Interviewer: The target is a nucleotidyltransferase family protein from a Clostridia bacterium.

Target sequence: MQFSSSDNQKLIDIAQKHGVIKIFLFGSFARGEAHQSSDLDVLVEFETGRSLFDLVRLERQLKEELGLNVDVVTPNSLHPLIRERVMAEKVLVL

Starting nanobody, numbered sequentially along the chain: QVQLVESGGGLVQAEGSLRLSCLVSGDTIIVIRIGWYRQAPGKQREFVARIDYNGTILYADSVRGRFTISKDNSKKTLYLQMGSLQPEDTAVYYCRLKTFETYWGQGTQVTVSS

Predicted complex (target, then binder):
């Protein structure tokens, strides 16, 4: 299952409405190994002043629009060992 | 390598309580988040509650104030204390662990009768 250019554009448009300034994919979608039941793993950076409320709303809207379970994380929310692996495989979207 | 086994489900009357447990076994547990999802008959699986690595706890609006998520790292066990149960809480409840990969348990049935 591939993440199309139209899917990328939906992700960007939705994320920017919630104050996201950088977007990366990681996990199976970044590795090209995703299937229909795969989660969409997204690393984001928010503009200053955004909260966990923005993160929860973003996840919900992405699920609704893309039809996938979405895990949104920020760099500071990750265990250092997981962060290292994420940084090694991430794919830039925005 | 990671396995999740849920327990504690059952039949309970409305306004009753249940406590679900999820035992996590396998390799060293370095997590992004761990939580509970549920799936009612004929519906899609939905988020219930989670604990992120940094300790942040999130609940779905439908369960806020009635359910409490907690964990005991020494026992490698995630809990969901469910109070004030209503028939609409009837579902199979799944434990979900997110590391670099996603792991799901087999689920435990919760049935709330009126």
């Amino acid at each position: 299952m591939q993440f199309s250019s139209s899917d990328n554009q939906k992700l960007i448009d939705i994320a920017q409405k919630h104050g996201v300034i950088k977007i990366f994919l990681f996990g199976s979608f970044a590795r090209g190994e995703a299937h229909q039941s795969s989660d969409l793993d997204v690393l984001v950076e928010f503009e200053t002043g955004r909260s966990l409320f923005d993160l929860v709303r973003l996840e919900r809207q992405l699920k609704e629009e893309l039809g996938l379970n979405v895990d949104v994380v920020t760099p500071n929310s990750l265990h250092p060992l997981i962060r290292e692996r994420v940084m090694a495989e991430k794919v830039l979207v925005l | 390598q990671v396995q999740l086994v849920e327990s504690g489900g059952g039949l309970v009357q409305a306004e009753g309580s249940l406590r679900l447990s999820c035992l996590v076994s396998g390799d060293t547990i370095i997590v992004i988040r761990i939580g509970w999802y549920r799936q009612a008959p004929g519906k899609q699986r939905e988020f219930v509650a989670r604990i992120d690595y940094n300790g942040t706890i999130l609940y779905a609006d439908s369960v806020r104030g009635r359910f409490t998520i907690s964990k005991d790292n020494s026992k490698k066990t995630l809990y969901l204390q469910m109070g004030s149960l209503q028939p609409e809480d009837t579902a199979v409840y799944y434990c979900r662990l997110k590391t670099f990969e996603t792991y799901w348990g087999q689920g435990t049935q919760v049935t709330v009768s009126s």

Designer: All structures and binding outcomes here are model predictions, and experiments might show something different.

Interviewer: The first round changes Y to L at position 53, in the nanobody's CDR2. What happens?

Designer: It is predicted to impair binding severely. The tyrosine rests against the target's loop residues L78 and H79, and with leucine there is no reliable model of the complex. Leucine keeps the hydrophobic character but seems a poor match for this surface.

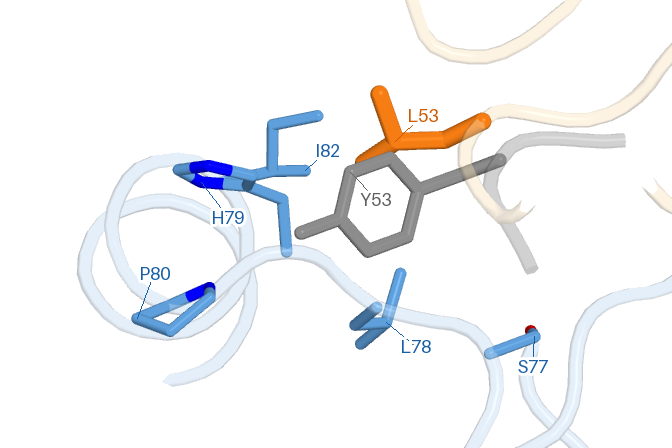
Y to L at position 53 beside target residues S77 to P80 and I82, with the old side chain gray, the new one orange and the target's residues blue. Each close-up shows one of several predicted models, with close polar atoms joined by dashes; only those that persist from model to model count as bonds in the text.

Interviewer: Next, again from the start: R to V at position 33, R to P at 50, F to Q at 100 and T to M at 102?

Designer: That ranks far lower, with no dependable pose. The nanobody loses R33's salt bridges to target E59 and D71, R50's to E59, F100's contact with R85 and E89, and T102's hydrogen bond to D39. No single edit can be blamed.

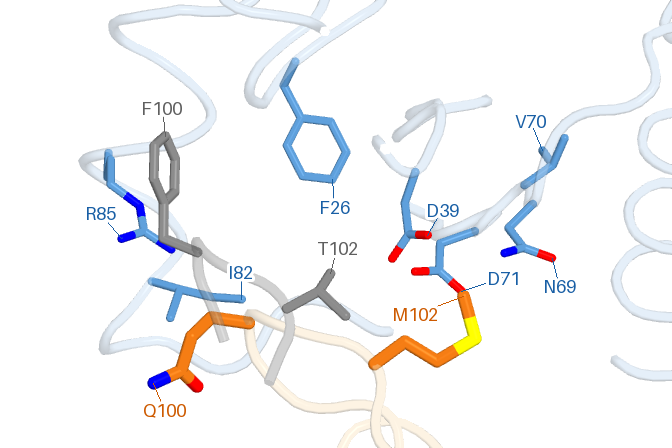
F to Q at position 100 and T to M at 102, with target residues including D39, I82 and R85.

Interviewer: And R to Q at position 50, in CDR2, by itself?

Designer: Predicted binding is badly impaired, and the placement becomes uncertain. The arginine pairs with E59 on a target helix. Glutamine can hydrogen bond but is shorter and neutral, so charge or reach probably matters here.

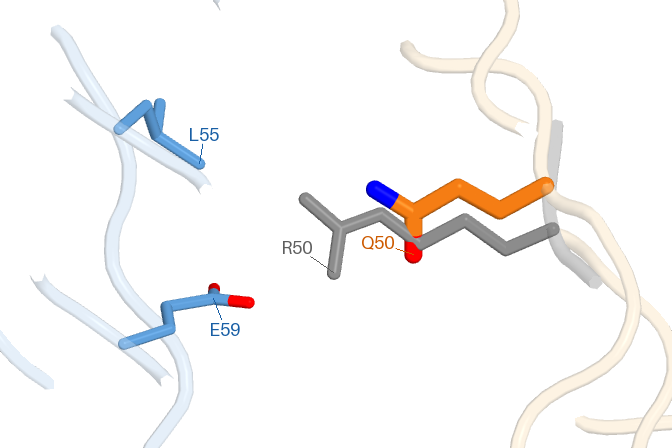
R to Q at position 50, with target L55 and E59.

Interviewer: What about R to V at position 96, in CDR3?

Designer: It ranks far below the start. The arginine forms salt bridges with the target's D39 and D71, which a short hydrocarbon side chain cannot do. No convincing pose remains, suggesting that this pairing anchors the nanobody.

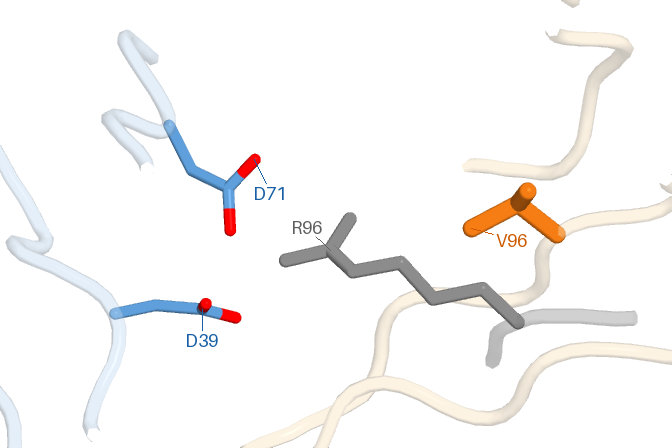
R to V at position 96, with target D39 and D71.

Interviewer: Suppose it is R to D at position 96, with T to P at 102?

Designer: The pair is predicted to impair binding heavily and leaves the complex unresolved. Aspartate would put a negative charge opposite the target's D39 and D71, and proline lacks the threonine's hydroxyl for bonding to D39. Either could contribute.

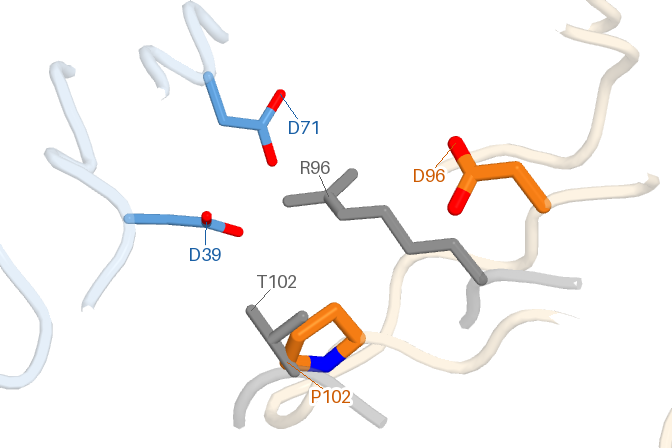
R to D at position 96 and T to P at 102, with target D39 and D71.

Interviewer: Now R to A at position 50, T to S at 56, R to V at 96 and T to V at 99?

Designer: The variant ranks much lower and has no trustworthy pose. Valine at 96 is already damaging alone, and the salt bridge from 50 to target E59 goes too. That obscures any effect at nanobody T56, which touches target L52, or T99, which has no stable contact.

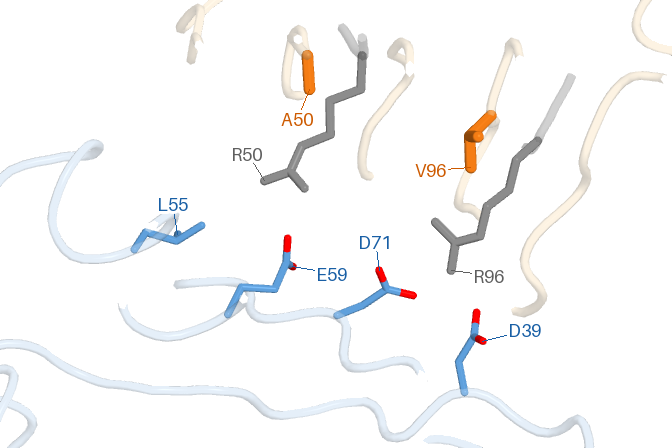
R to V at position 96 and R to A at 50, with target D39, L55, E59 and D71.

Interviewer: How about I to V at position 30, R to Y at 33, T to S at 56 and R to Y at 96?

Designer: These are predicted to impair binding greatly, with no settled placement. The tyrosines bring bulk but no positive charge to the target's D39, E59 and D71. Valine also shortens a CDR1 side chain lying against target H79, L81 and I82, though its effect is not isolated.

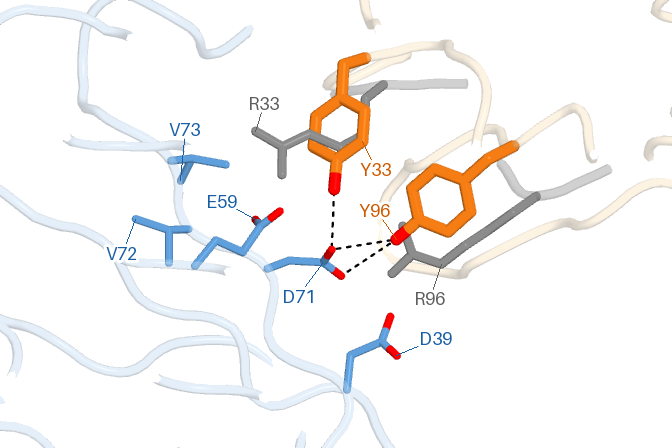
R to Y at positions 33 and 96, with target D39, E59 and D71 to V73.

Interviewer: And I to R at position 30, with R to Q at 50?

Designer: It ranks lower, so the starting design remains the current lead. Arginine puts a charge by the largely hydrophobic target patch of H79, L81 and I82. Yet the drop is milder than with glutamine at 50 alone, and without a reliable pose the contacts cannot say why.

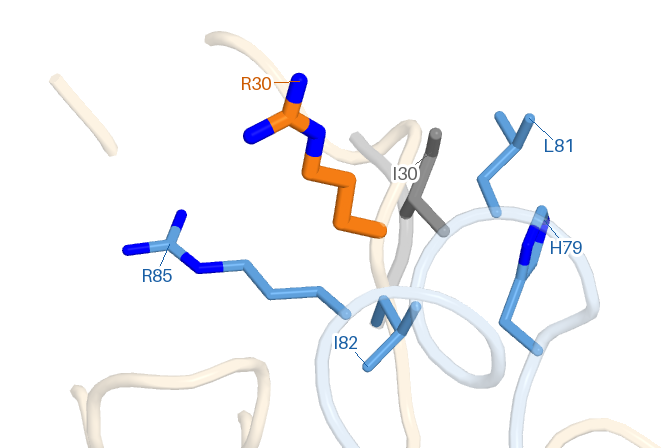
I to R at position 30, with target H79, L81, I82 and R85.

Interviewer: What does D to L at position 52, in CDR2, do?

Designer: It is predicted to improve binding and becomes the current lead. The aspartate has no lasting contact, and leucine only grazes target S77. Nanobody R33 settles against D71, while I30, I32 and T56 lose touch with target I82, L78 and L52, respectively. Removing an unpaired charge near the interface may be the benefit.

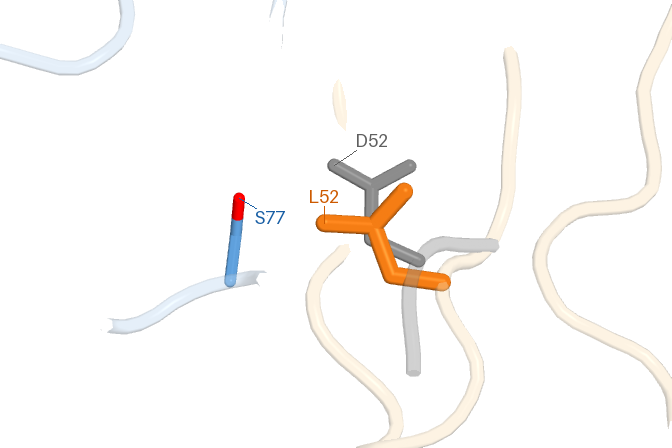
D to L at position 52, with target S77.

Interviewer: On that design, Y to M at position 53?

Designer: It ranks far lower. The tyrosine now lies along target L78, H79 and P80, and methionine yields no credible pose. As with leucine, a purely nonpolar replacement seems inadequate.

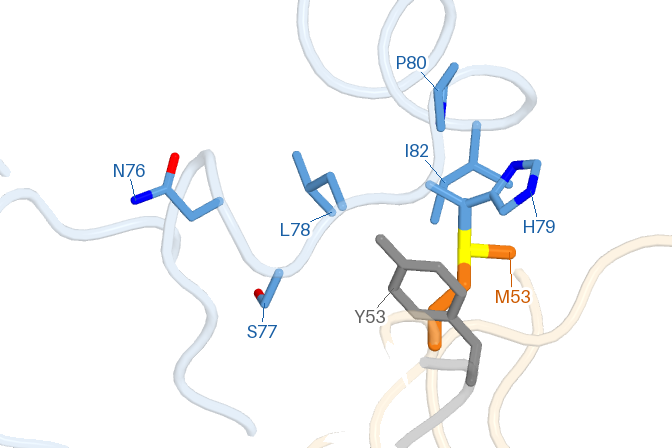
Y to M at position 53, with target N76 to P80 and I82.

Interviewer: And L to F at the nanobody's position 52?

Designer: That is predicted to impair binding sharply. Phenylalanine presses more fully against target S77, and the contacts that nanobody I30, I32 and T56 lost all return. The contacts therefore don't explain the result, though the ring may be too bulky.

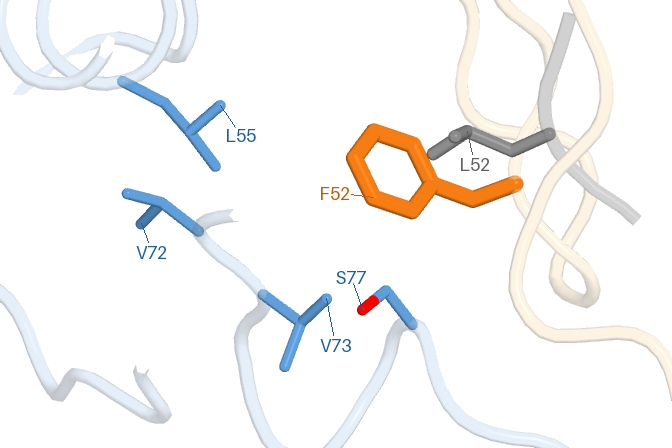
L to F at position 52, with target L55, V72, V73 and S77.

Interviewer: Next, I to L at position 32, in CDR1, and F to T at 100, in CDR3?

Designer: Together they rank higher, and both are carried forward. Leucine keeps the contact with target I82 and also reaches H79. Threonine only brushes R85, where phenylalanine lay against I82 and R85. The large ring appears dispensable in this setting, but neither edit can take the credit alone.

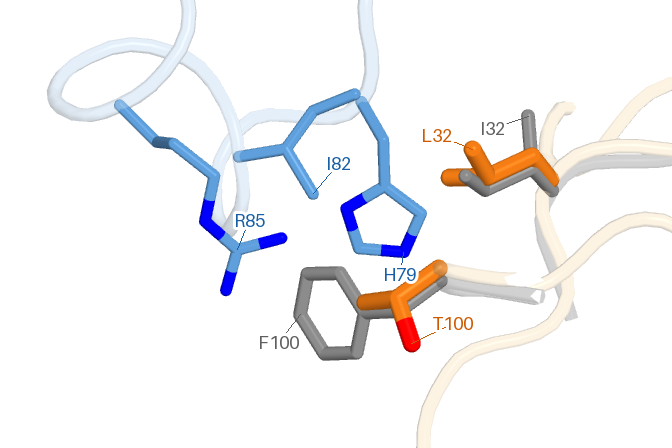
I to L at position 32 and F to T at 100, with target H79, I82 and R85.

Interviewer: Then I to H at position 30, Y to A at 59, R to S at 96 and K to E at 98?

Designer: Predicted binding is greatly impaired, and no firm pose emerges. Nanobody R96 and K98 together engage the target's D39, D41 and D71, so removing one charge and reversing the other likely turns attraction into repulsion. I30's contact with target H79 and L81 and Y59's faint touch on V56 are disturbed too.

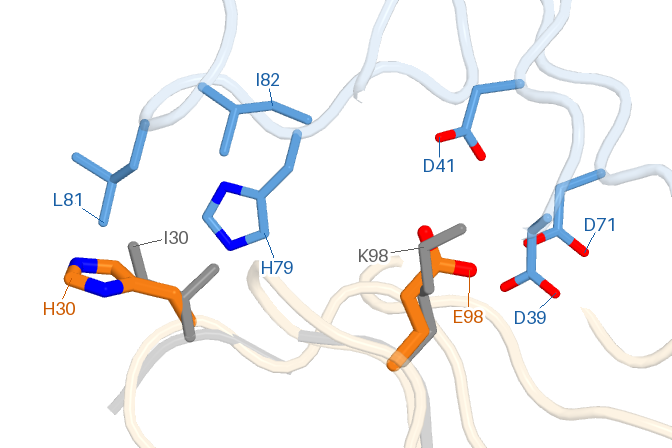
K to E at position 98 and I to H at 30, laid onto the earlier design's pose, with target D39, D41, D71, H79, L81 and I82.

Interviewer: What about R to L at position 33, in CDR1, alone?

Designer: It ranks far below the current lead. Leucine still leans on target D71, but loses the salt bridges to E59 and D71 and the hydrogen bond to V72's backbone. Other contacts shift, with nanobody N54 bonding to the backbone of target N76 and L32 leaving H79, and apparently do not compensate.

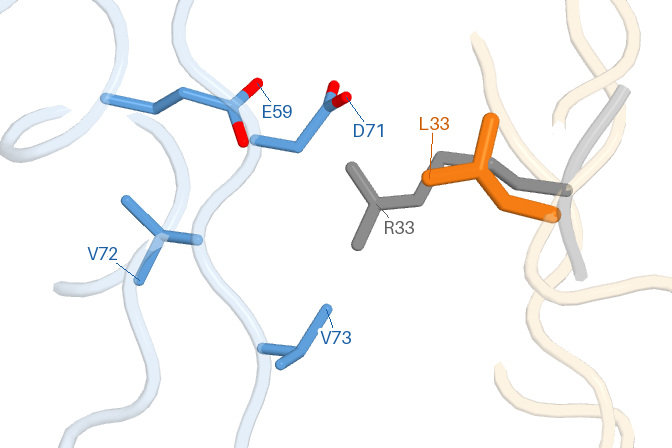
R to L at position 33, with target E59 and D71 to V73.

Interviewer: And R to L at position 33 with I to Q at 29?

Designer: This too is predicted to impair binding strongly. Position 29, previously without a stable contact, gains a hydrogen bond to target H79 involving backbone atoms. However, nanobody I30 and L32 both slip off H79, and the arginine's polar contacts are still missing.

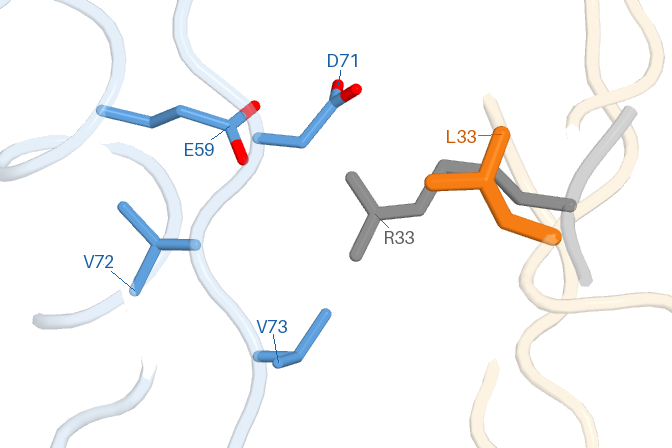
R to L at position 33 in the variant with Q29, with target E59 and D71 to V73.

Interviewer: Now L to I at position 32, R to L at 33, I to T at 57 and K to R at 98?

Designer: It ranks lower, though by less than leucine at 33 alone. Arginine at 98 preserves the salt bridges to target D39, D41 and D71. Isoleucine at 32 keeps target I82 but loses H79, and position 57 has no steady contact either way. What softens the loss is unclear.

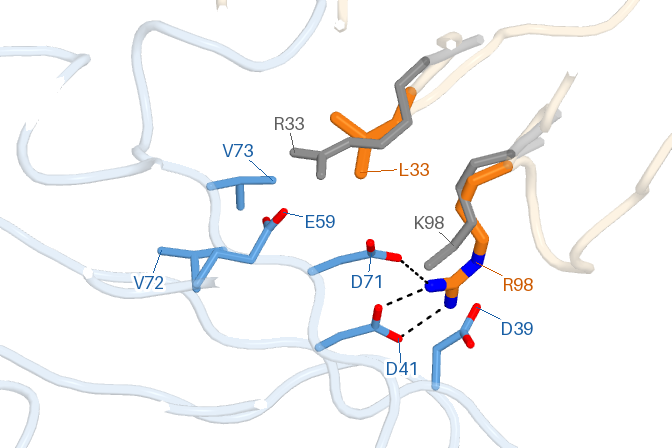
K to R at position 98 and R to L at 33, with target D39, D41, E59 and D71 to V73.

Interviewer: What of R to L at position 33, I to T at 57, T to R at 99 and T to S at 102?

Designer: This set is predicted to improve binding, and it becomes the current lead. Leucine at 33 again keeps only its contact with target D71, and 57 still has no steady partner. R99 gains a backbone-mediated hydrogen bond to target R85, while S102 gives up the hydrogen bond to D39 and merely skims it.

Elsewhere, nanobody L32 trades target H79 for F26, I30 regains I82, and framework R45 makes a backbone-mediated hydrogen bond with target K63. A small readjustment of the whole interface may offset the lost salt bridges, but no edit is isolated as the cause.

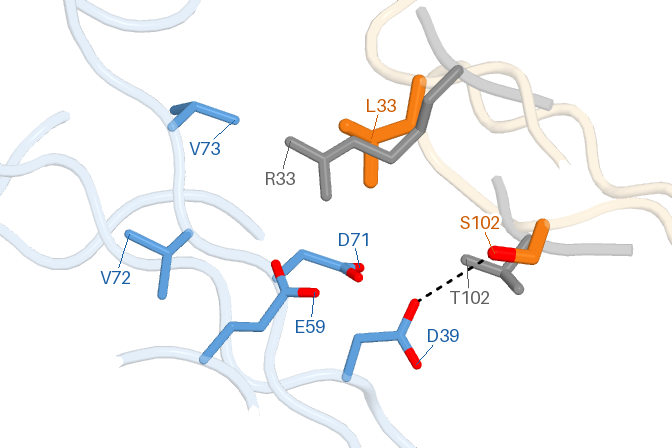
R to L at position 33 and T to S at 102, with target D39, E59 and D71 to V73.

Interviewer: On that design, Y to T at position 53?

Designer: It ranks about level, and the tyrosine stays. Threonine gives up the broad contact from target S77 to P80, but touches H79 and hydrogen bonds to its backbone. That bond may make up for the smaller surface. Leucine and methionine lack a hydroxyl, though they were tried in earlier designs, so the comparison is imperfect.

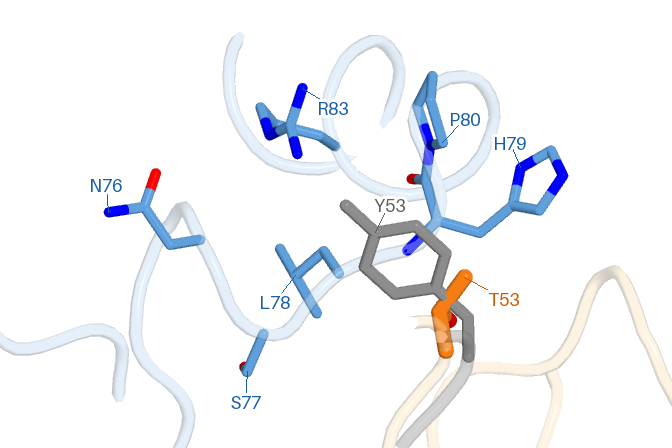
Y to T at position 53, with target N76 to P80 and R83.

Interviewer: Which design is best overall?

Designer: The one carrying L32, L33, L52, T57, R99, T100 and S102. It ranks far higher than the start, and its interface is predicted with confidence.

Its sequence: QVQLVESGGGLVQAEGSLRLSCLVSGDTIIVLLIGWYRQAPGKQREFVARILYNGTTLYADSVRGRFTISKDNSKKTLYLQMGSLQPEDTAVYYCRLKRTESYWGQGTQVTVSS

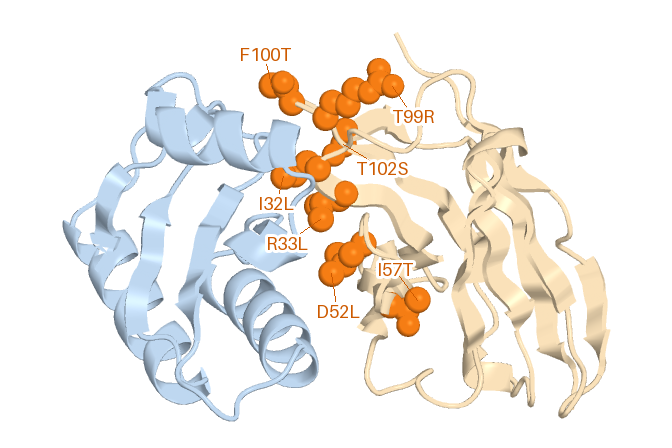
The whole final complex, with the target pale blue, the nanobody pale orange and side chains that differ from the start as orange spheres.

Interviewer: So what does this target want from a binder?

Designer: The predictions favor positive charge facing its acidic residues: nanobody R96 and K98 against target D39, D41 and D71, and R50 against E59. Single edits support the arginines at 50 and 96 most directly.

They also favor medium-sized hydrophobic side chains at nanobody positions 30 and 32, covering target F26, H79, L81 and I82. Beside the target's S77 to P80, leucine suits position 52, and tyrosine or threonine suits 53. Nanobody R99 and T100 hydrogen bond with target R85. Nanobody F47 and L58 cover target V56, and D61 pairs with target R57, although no round tests those positions.

The predictions disfavor neutral residues at 50 or 96, acidic ones facing the target's aspartates, phenylalanine at 52, and leucine or methionine at 53. Position 33 depends on context: arginine is favored unless leucine arrives with suitable accompanying edits, here those at 57, 99 and 102.